Substitutions in a minibinder against the iron donor protein CyaY

The target was the iron donor protein CyaY from Acidiferrobacter sp.

Target sequence: MISNGDYERQAHAMLERIEQAIETHAPEIEFETEDEILTLEFPDDSRIIINKQRPLKQIWLAARAGGFHYDYDSAAQQWVRDGGHELLADLETFASRQLQKPVRLR

Starting binder sequence: SFIDELIKELEFYIKKAPERIRDAFEKAKDAVDDDDKAIKLFENVLEAIKDLPRRIKILSRILISDIKIRKRNQ

Here is the predicted structure of the unmutated complex.
Amino acid sequence: MISNGDYERQAHAMLERIEQAIETHAPEIEFETEDEILTLEFPDDSRIIINKQRPLKQIWLAARAGGFHYDYDSAAQQWVRDGGHELLADLETFASRQLQKPVRLR
Amino acid sequence: SFIDELIKELEFYIKKAPERIRDAFEKAKDAVDDDDKAIKLFENVLEAIKDLPRRIKILSRILISDIKIRKRNQ
Repeated sequence: MISNGDYERQAHAMLERIEQAIETHAPEIEFETEDEILTLEFPDDSRIIINKQRPLKQIWLAARAGGFHYDYDSAAQQWVRDGGHELLADLETFASRQLQKPVRLR
Repeated sequence: SFIDELIKELEFYIKKAPERIRDAFEKAKDAVDDDDKAIKLFENVLEAIKDLPRRIKILSRILISDIKIRKRNQ
């Protein structure tokens, strides 16, 4: 199991990576971070939330498509959910749907 | 729905709150399909959560905001 310190570092890094990717690749998506809760706001008033769920050492993502929990895979250095779905790939898919055009985050 | 997912996330944190707060949250959750009632009841929950982590307040404010947007878009 990932340590508390490793979890905090990796979750923080992922949230910062997402913010940077949006600023660089998808600036039409507005975002706000407060208390490590990242909220994406889309032109149609829909949202995506990415939040740290510390007690489970997970990242939680809520989108129109549903709610998802990701665990850190240290070997792959990725945040993954059931079925091997990687967080950034999922976020690209969900954000593309809500923006109604392709979103790249890497 | 996004509102349903936000309620589930809040439930995760609220389950360890004092009984008064848990009861207020369950009452608000039971009213989630009535926009005016849900807004009022979740605002009561938000006011009651004085000693809980700031993230619970933030998620509650987002939830209330989304219910208001849903009401506006009816």

All structures and binding outcomes described here are computed predictions, not laboratory measurements.

1. With the starting design as the baseline, the first candidate changed the binder's D to Y at position 66 and R to L at position 72, both in helix 4. D66 had formed a salt bridge with target R47, while R72 had no lasting contact. Predicted binding was reduced, and the baseline was kept. The candidate could not be placed reliably on the target. A bulky, neutral ring may suit the arginine less well than a short acid, although neither substitution was tested alone.

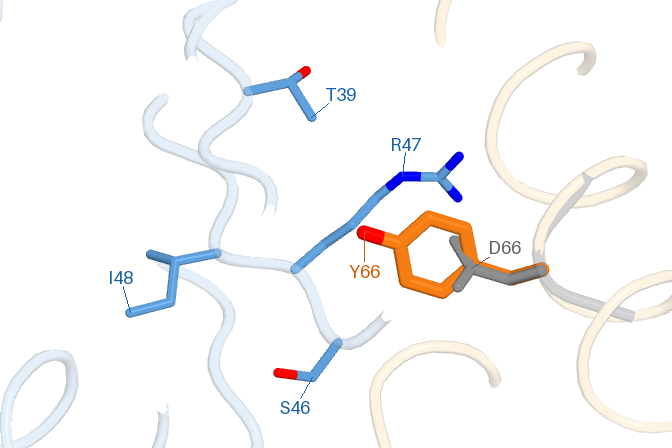
D to Y at binder position 66, overlaid on the baseline pose, with the old side chain gray, the new one orange and target T39, S46, R47 and I48 blue. Here and below, any dashes link polar atoms that lie close in one sampled model; the text goes by what most predictions agree on, which may be fewer bonds.

2. This candidate changed E to M at position 9, in helix 1. The glutamate had hydrogen-bonded to target N51 and Q53 and rested against W60. The result was a better predicted binder, which became the baseline. M9 lay against target I49, N51 and W60, suggesting that a flexible, nonpolar chain suited this partly hydrophobic patch better than a charge. Elsewhere, binder F2 reached target I48, binder E5 met target A62, and binder Y13 hydrogen-bonded to target N51, while binder R61 lost its salt bridge to target E34.

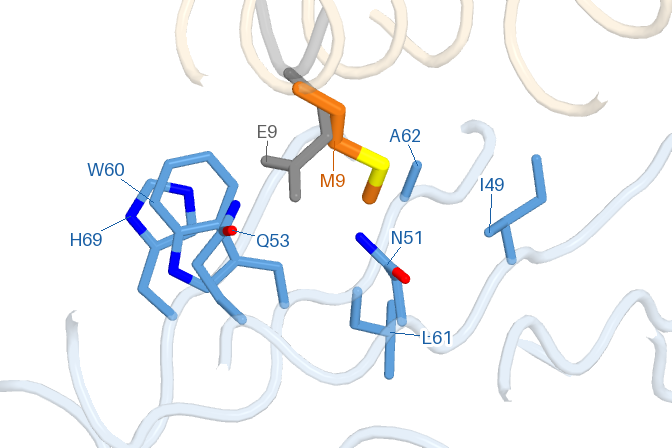
E to M at binder position 9, with target I49, N51, Q53 and W60.

3. Helix 4 received R to Q at position 55 and I to K at position 69. R55 had made salt bridges with target D35 and E36 and hydrogen bonds to N51 and the backbone of D35 and K52, but lay near the target's like-charged R54. I69 had leaned on target D45. The candidate scored below the baseline and was dropped. Its placement was uncertain, leaving no contacts to show which substitution was responsible.

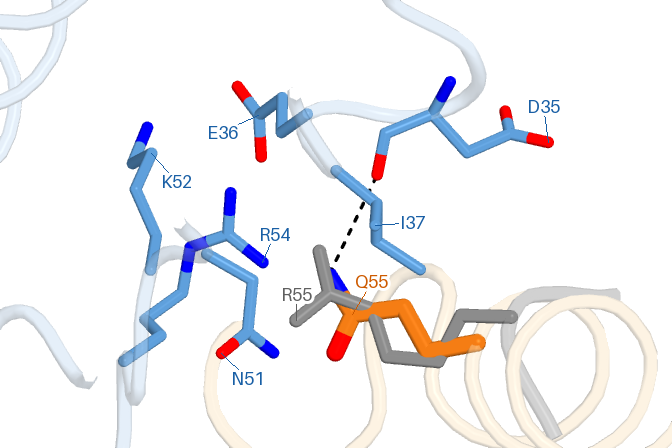
R to Q at binder position 55, with target D35, E36, N51, K52 and R54.

4. Here K to E at position 15, in helix 1, joined R to Q at position 55 and I to K at position 69. K15 had no regular partner, whereas R55 had bonded around target D35 and I69 had touched target D45. Predicted binding was reduced, so the baseline stood. No dependable pose emerged, and reversing a charge outside the interface evidently did not offset the other two substitutions.

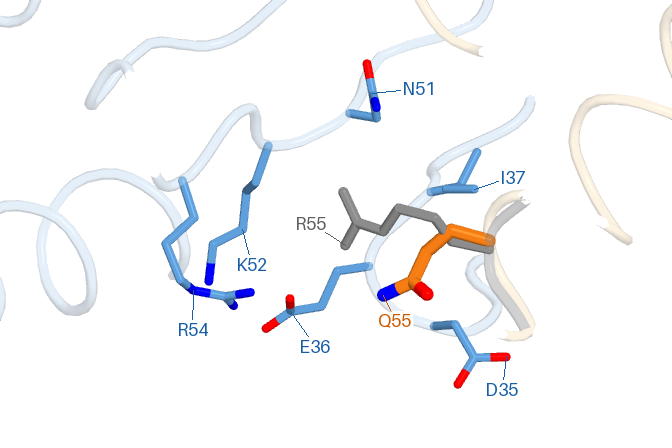
R to Q at binder position 55, shown beside target D35, E36, I37 and N51.

5. The substitutions were F to Q at position 2, in helix 1, and S to N at position 65, in helix 4. F2 had nestled among target R47, I48, I49, A62 and A63, and S65 had hydrogen-bonded to target R47. This was a much poorer predicted binder and was discarded. It had no reliable pose. Loss of the ring's broad nonpolar contact is a plausible cause, though the change at position 65 may have contributed.

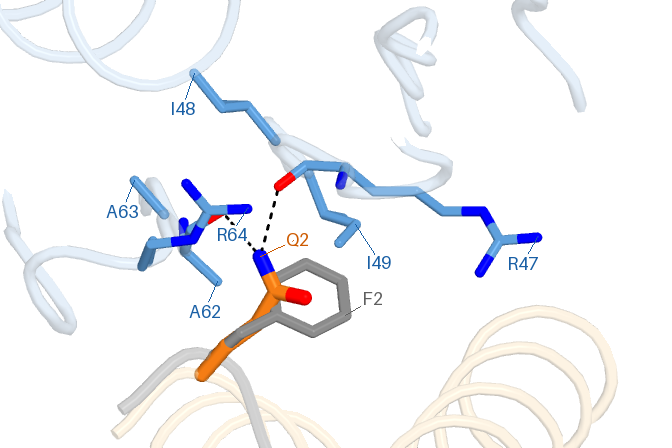
F to Q at binder position 2, with target R47, I48, I49, A62 and A63.

6. This candidate combined F to V at position 12 in helix 1, V to I at position 32 in a loop, and R to Q at position 55. F12 had covered target Q53, P55 and L56, V32 had no steady contact, and R55 had held its polar network around target D35. Predicted binding improved, and all three substitutions entered the baseline. V12 touched target Q53 and W60, and Q55 lay against target I37. Binder M9 gained contact with target L61, and binder R54 gained a salt bridge to target D35, while binder F2 lost target I48 and binder Y13 lost a hydrogen bond to target Q53. Removing a positive charge near the target's R54 may have helped, but Q55 had also appeared in two poorer candidates, so no single substitution can take the credit.

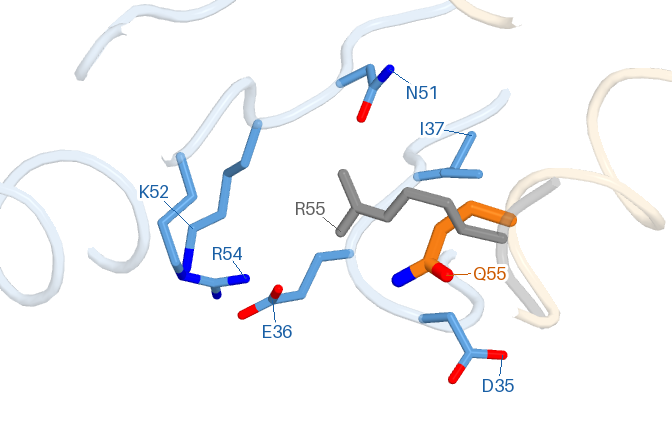
R to Q at binder position 55, among target D35, E36, I37 and R54.

7. Three substitutions came together: E to D at position 5 in helix 1, M to W at position 9, and D to V at position 66. E5 had touched target A62 and G67 and hydrogen-bonded to H69. M9 had fitted among target I49, N51, W60, L61 and A62, and D66 had only grazed target R47. The candidate scored far below the baseline and was not retained. Its binding mode was unresolved. Tryptophan may have been too large for the methionine's site, but its effect was not isolated.

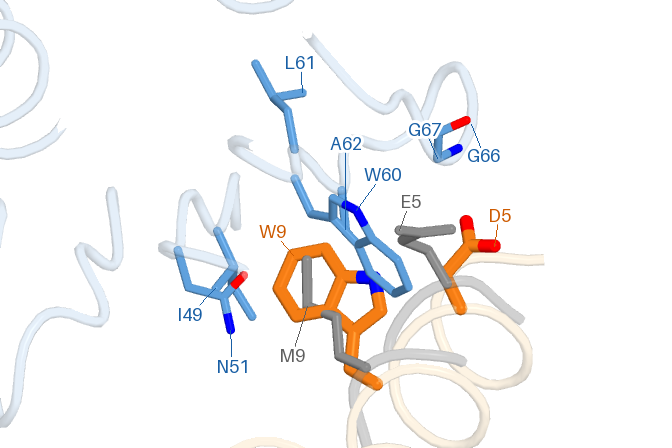
M to W at binder position 9 and E to D at position 5, with target I49, N51, W60, A62 and G67.

8. The single substitution D to E at position 66 lengthened an acid that had made only marginal contact with target R47. Predicted binding was reduced, and the aspartate stayed. E66 did form a salt bridge with target R47, so the contacts do not explain the loss. In general, an exposed ion pair may not repay the cost of holding a longer side chain still.

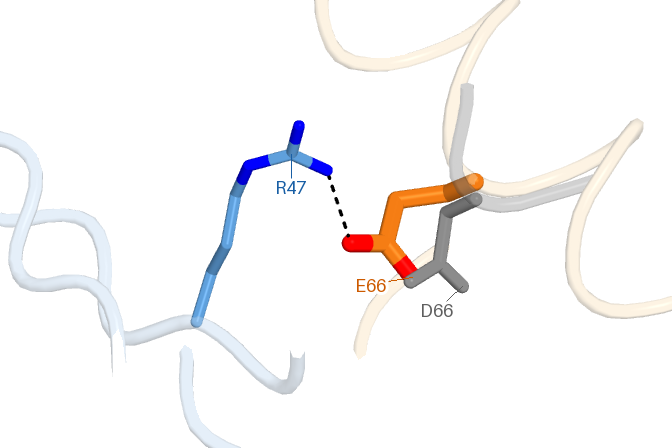
D to E at binder position 66, with target R47.

9. Next came S to A at position 1, in the loop before helix 1, and S to E at position 65. S1 had brushed target A63 and G66, and S65 had hydrogen-bonded to target R47. The pair gave a poorer predicted binder and was set aside. A1 lightly touched target A63, R64 and G66, E65 formed a salt bridge with target R47, and binder F2 regained target I48. These contacts offer no clear cause, but again a new salt bridge to this arginine came without an overall gain.

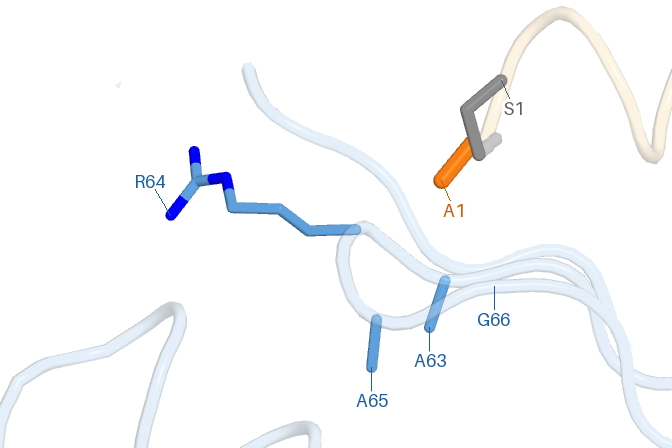
S to A at binder position 1, with target A63, R64, A65 and G66.

10. The substitution I to H at position 69 replaced a side chain that had just reached target D45. The candidate scored below the baseline, which therefore kept isoleucine. No trustworthy pose was obtained. Given how slight the original contact was, a nonpolar residue here may matter more for supporting the end of helix 4 than for touching the target.

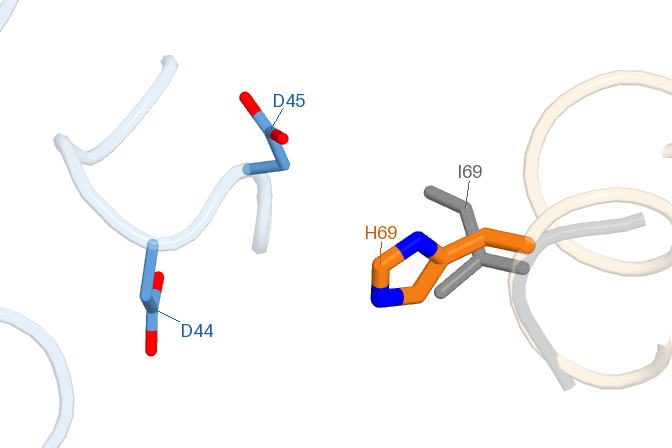
I to H at binder position 69, with target D44 and D45.

11. This candidate carried E to I at position 5 and, in helix 4, R to Y at position 54 and L to F at position 59. E5 had contacted target A62, G67 and H69, binder R54 had made salt bridges with target E34 and D35, and L59 had rested on target I37. Predicted binding was greatly reduced, and none was kept. The binder's position was uncertain. Crowding by the branched or aromatic side chains and loss of a positive charge beside the target's acids are both possible reasons.

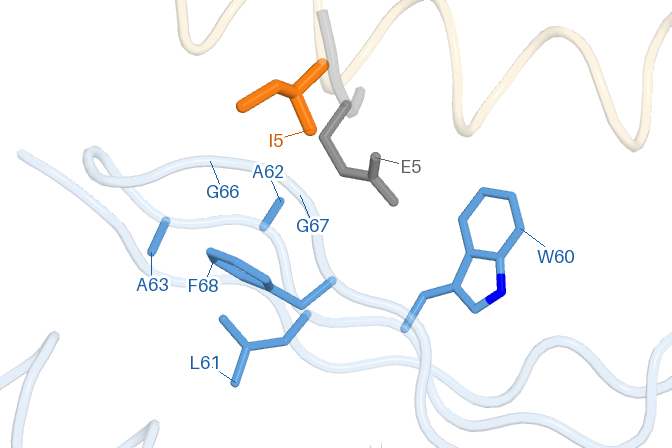
E to I at binder position 5, with target W60, A62, G66 and G67.

12. In helix 4, I to L at position 62 altered the shape of a residue that had sat against target I49. Leucine gave a poorer predicted binder, leaving the baseline as it was. L62 kept that contact and also reached target R47. The added contact does not account for the result, but isoleucine's branching may fit this strand surface more closely.

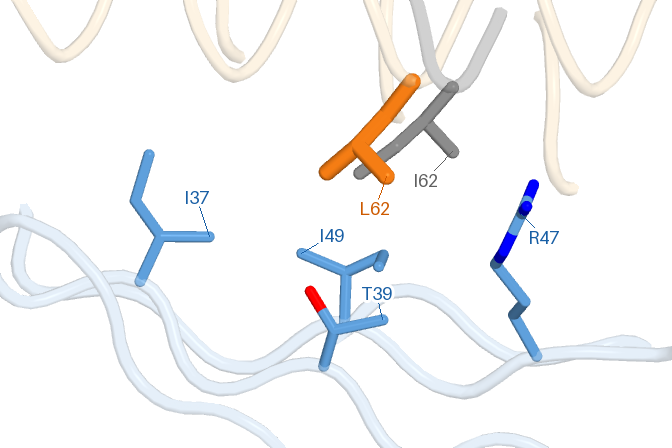
I to L at binder position 62, with target I37, T39, R47 and I49.

13. The substitution F to K at position 2 was made alone. The ring had lain across target R47, I49, A62 and A63. The candidate scored far below the baseline, and F2 was retained. The complex could not be modelled with confidence. Lysine probably gave up the ring's packing while bringing a positive charge toward target R47, and here the loss could be assigned to position 2 itself.

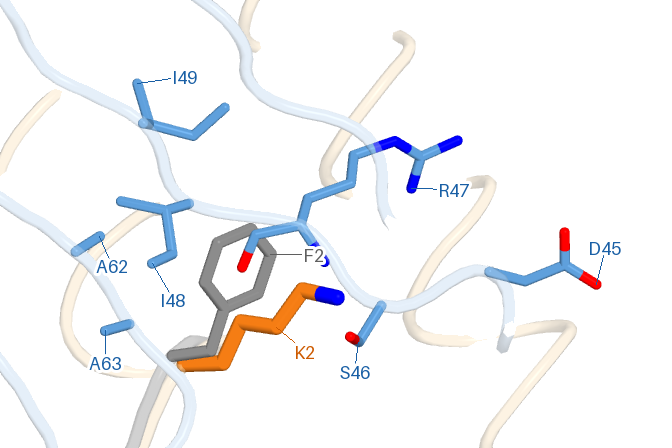
F to K at binder position 2, overlaid on the baseline pose, with target R47, I49, A62 and A63.

14. Helix 1 received F to L at position 2, E to D at position 5 and M to F at position 9. All three original residues had touched target A62, with F2 also reaching target R47 and I49, E5 reaching target H69, and M9 reaching target I49 and W60. Predicted binding was sharply reduced, and the candidate was dropped. It had no well-defined pose. Positions 2 and 9 stayed hydrophobic, so their shape may matter, although the aspartate could also have been responsible.

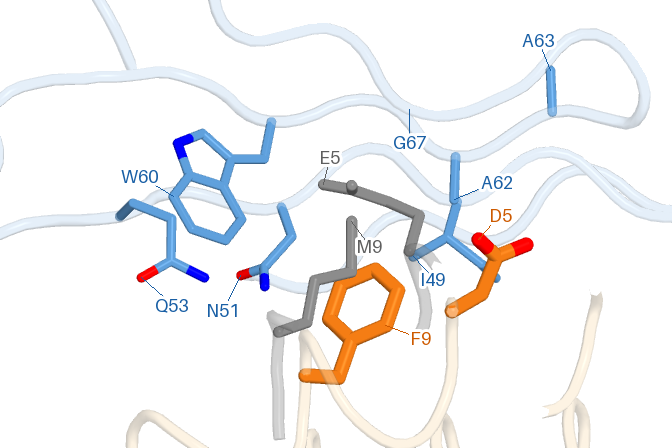
M to F at binder position 9 and E to D at position 5, overlaid on the baseline pose, with target I49, N51, W60 and A62.

15. The substitutions were F to Q at position 2, E to D at position 5 and R to Q at position 54. F2 had occupied the patch around target I49 and A62, E5 had bonded to target H69, and binder R54 had paired with target E34 and D35. A much poorer predicted binder resulted, so the baseline held. No pose could be trusted. The result agreed with every earlier replacement of F2, though the other substitutions may have added to the loss.

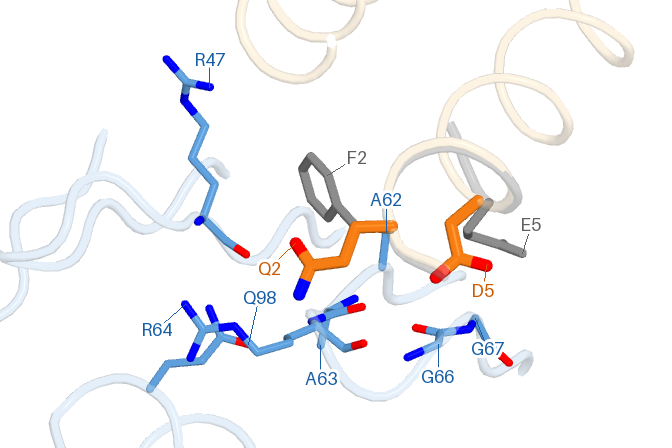
F to Q at binder position 2 and E to D at position 5, overlaid on the baseline pose, with target R47, A62, A63 and G67.

16. This candidate changed M to L at position 9, where methionine had contacted target I49, N51, W60, L61 and A62. Predicted binding was essentially unchanged, and methionine remained in the baseline. L9 touched only target N51 and W60. Binder E5 exchanged target A62 and H69 for G66, binder V12 lost target Q53, and binder I69 settled against target D45. A medium-sized nonpolar chain reaching target N51 and W60 seemed to be sufficient.

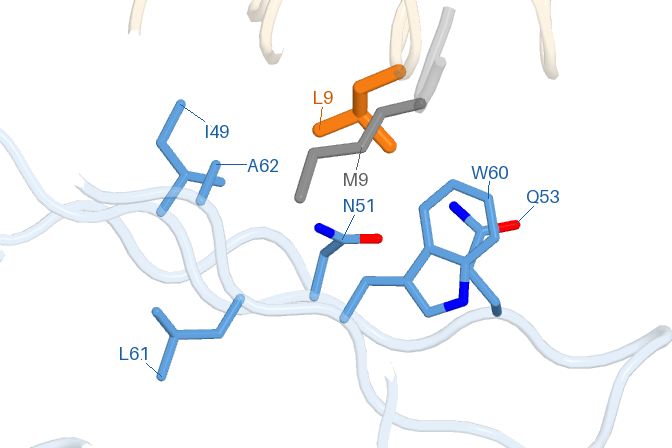
M to L at binder position 9, with target I49, N51, W60, L61 and A62.

17. Here E to A at position 5 was paired with R to K at position 54. E5 had touched target A62 and G67 and hydrogen-bonded to H69, while binder R54 had formed salt bridges with target E34 and D35. The candidate scored far above the baseline and replaced it. A5 sat against target A62, K54 rested on target D35 without those salt bridges, and binder F2 gained a backbone-to-backbone hydrogen bond with target A63. The small, helix-favoring alanine may have let helix 1 seat more closely, but its share could not be separated from the lysine's.

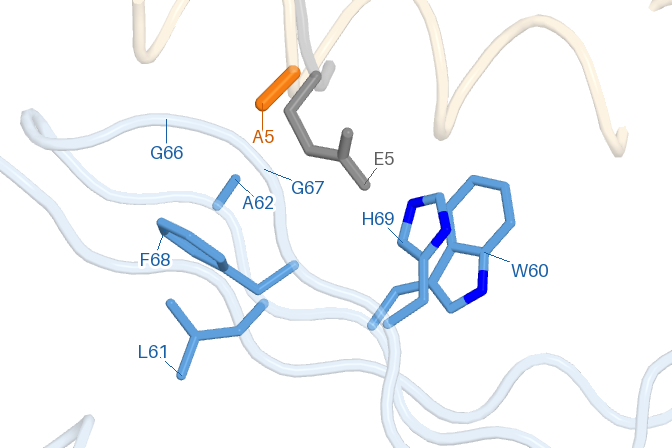
E to A at binder position 5, with target A62, G66, G67 and H69.

18. The substitution L to I at position 63 altered a helix 4 residue with no persistent target contact. Predicted binding was greatly reduced, and leucine was kept. I63 likewise made no steady contact, and binder L6 gained one with target I49, so the interface does not explain the loss. Isoleucine, which branches next to the backbone, may have disturbed the helix or the binder's internal packing.

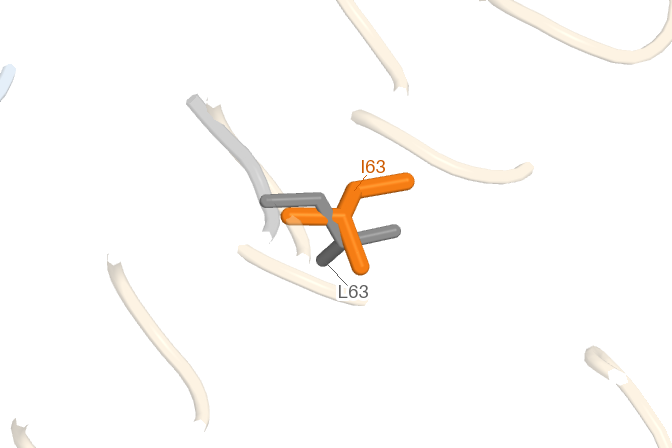
L to I at binder position 63, with no target residue near enough to be drawn.

19. This candidate combined A to E at position 24, in helix 2, with K to E at position 68 and I to K at position 69, in helix 4. A24 and K68 had no regular target partners, and I69 had skimmed target D45 and R47. It was a much poorer predicted binder and was not adopted. Neither glutamate engaged the target, while K69 hydrogen-bonded to the backbone of target D45. The contacts leave the loss unexplained, although every candidate that replaced I69 scored below its baseline.

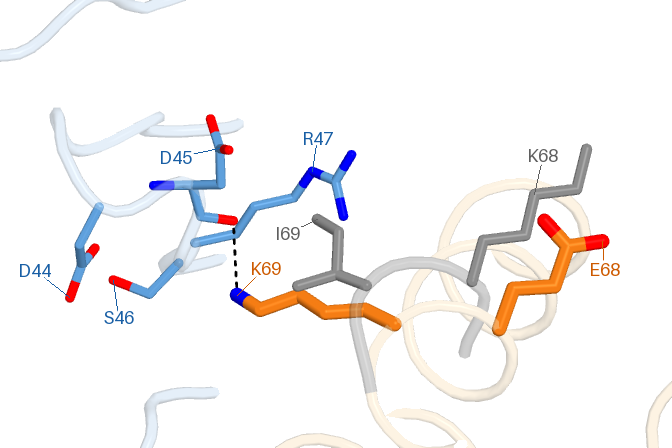
I to K at binder position 69 and K to E at position 68, with target D44, D45, S46 and R47.

The best design was candidate 17, a far better predicted binder than the starting design, with a confidently modelled interface. It carried E to A at position 5, E to M at position 9, F to V at position 12, V to I at position 32, R to K at position 54 and R to Q at position 55.

Final binder sequence: SFIDALIKMLEVYIKKAPERIRDAFEKAKDAIDDDDKAIKLFENVLEAIKDLPKQIKILSRILISDIKIRKRNQ

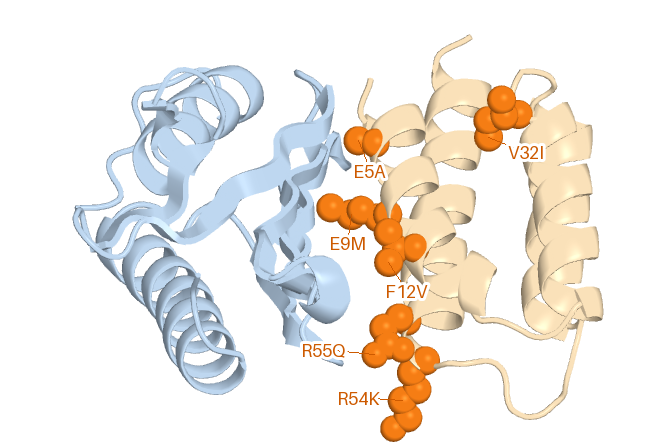
The whole final complex, with the target pale blue, the binder pale orange and the side chains that differ from the start as orange spheres.

The predictions favor a binder that lays a largely nonpolar face of helices 1 and 4 across the target's strands at I37, I49, W60 and A62. On binder helix 1, they favor phenylalanine at position 2 and methionine or leucine at position 9, with Y13 hydrogen-bonding to target N51. Alanine at position 5 and valine at position 12 were also favored, though only in combination with other substitutions. On binder helix 4, I58 and L59 cover target I37, and position 62 meets target I49, preferably with isoleucine. Polar binder residues border this surface: K54 and Q55, each also adopted in a combination, lie beside target D35 and I37, and the short S65 and D66 bond to target R47.

The predictions argue against replacing binder F2, L63 or I69 and against lengthening D66. Less certainly, because other substitutions accompanied them, they disfavor aromatic rings at position 9, aspartate or isoleucine at position 5, and longer side chains at position 65. Overall, they favor close-fitting side chains of the appropriate shape over added salt bridges, and they suggest caution even with residues that scarcely meet the target.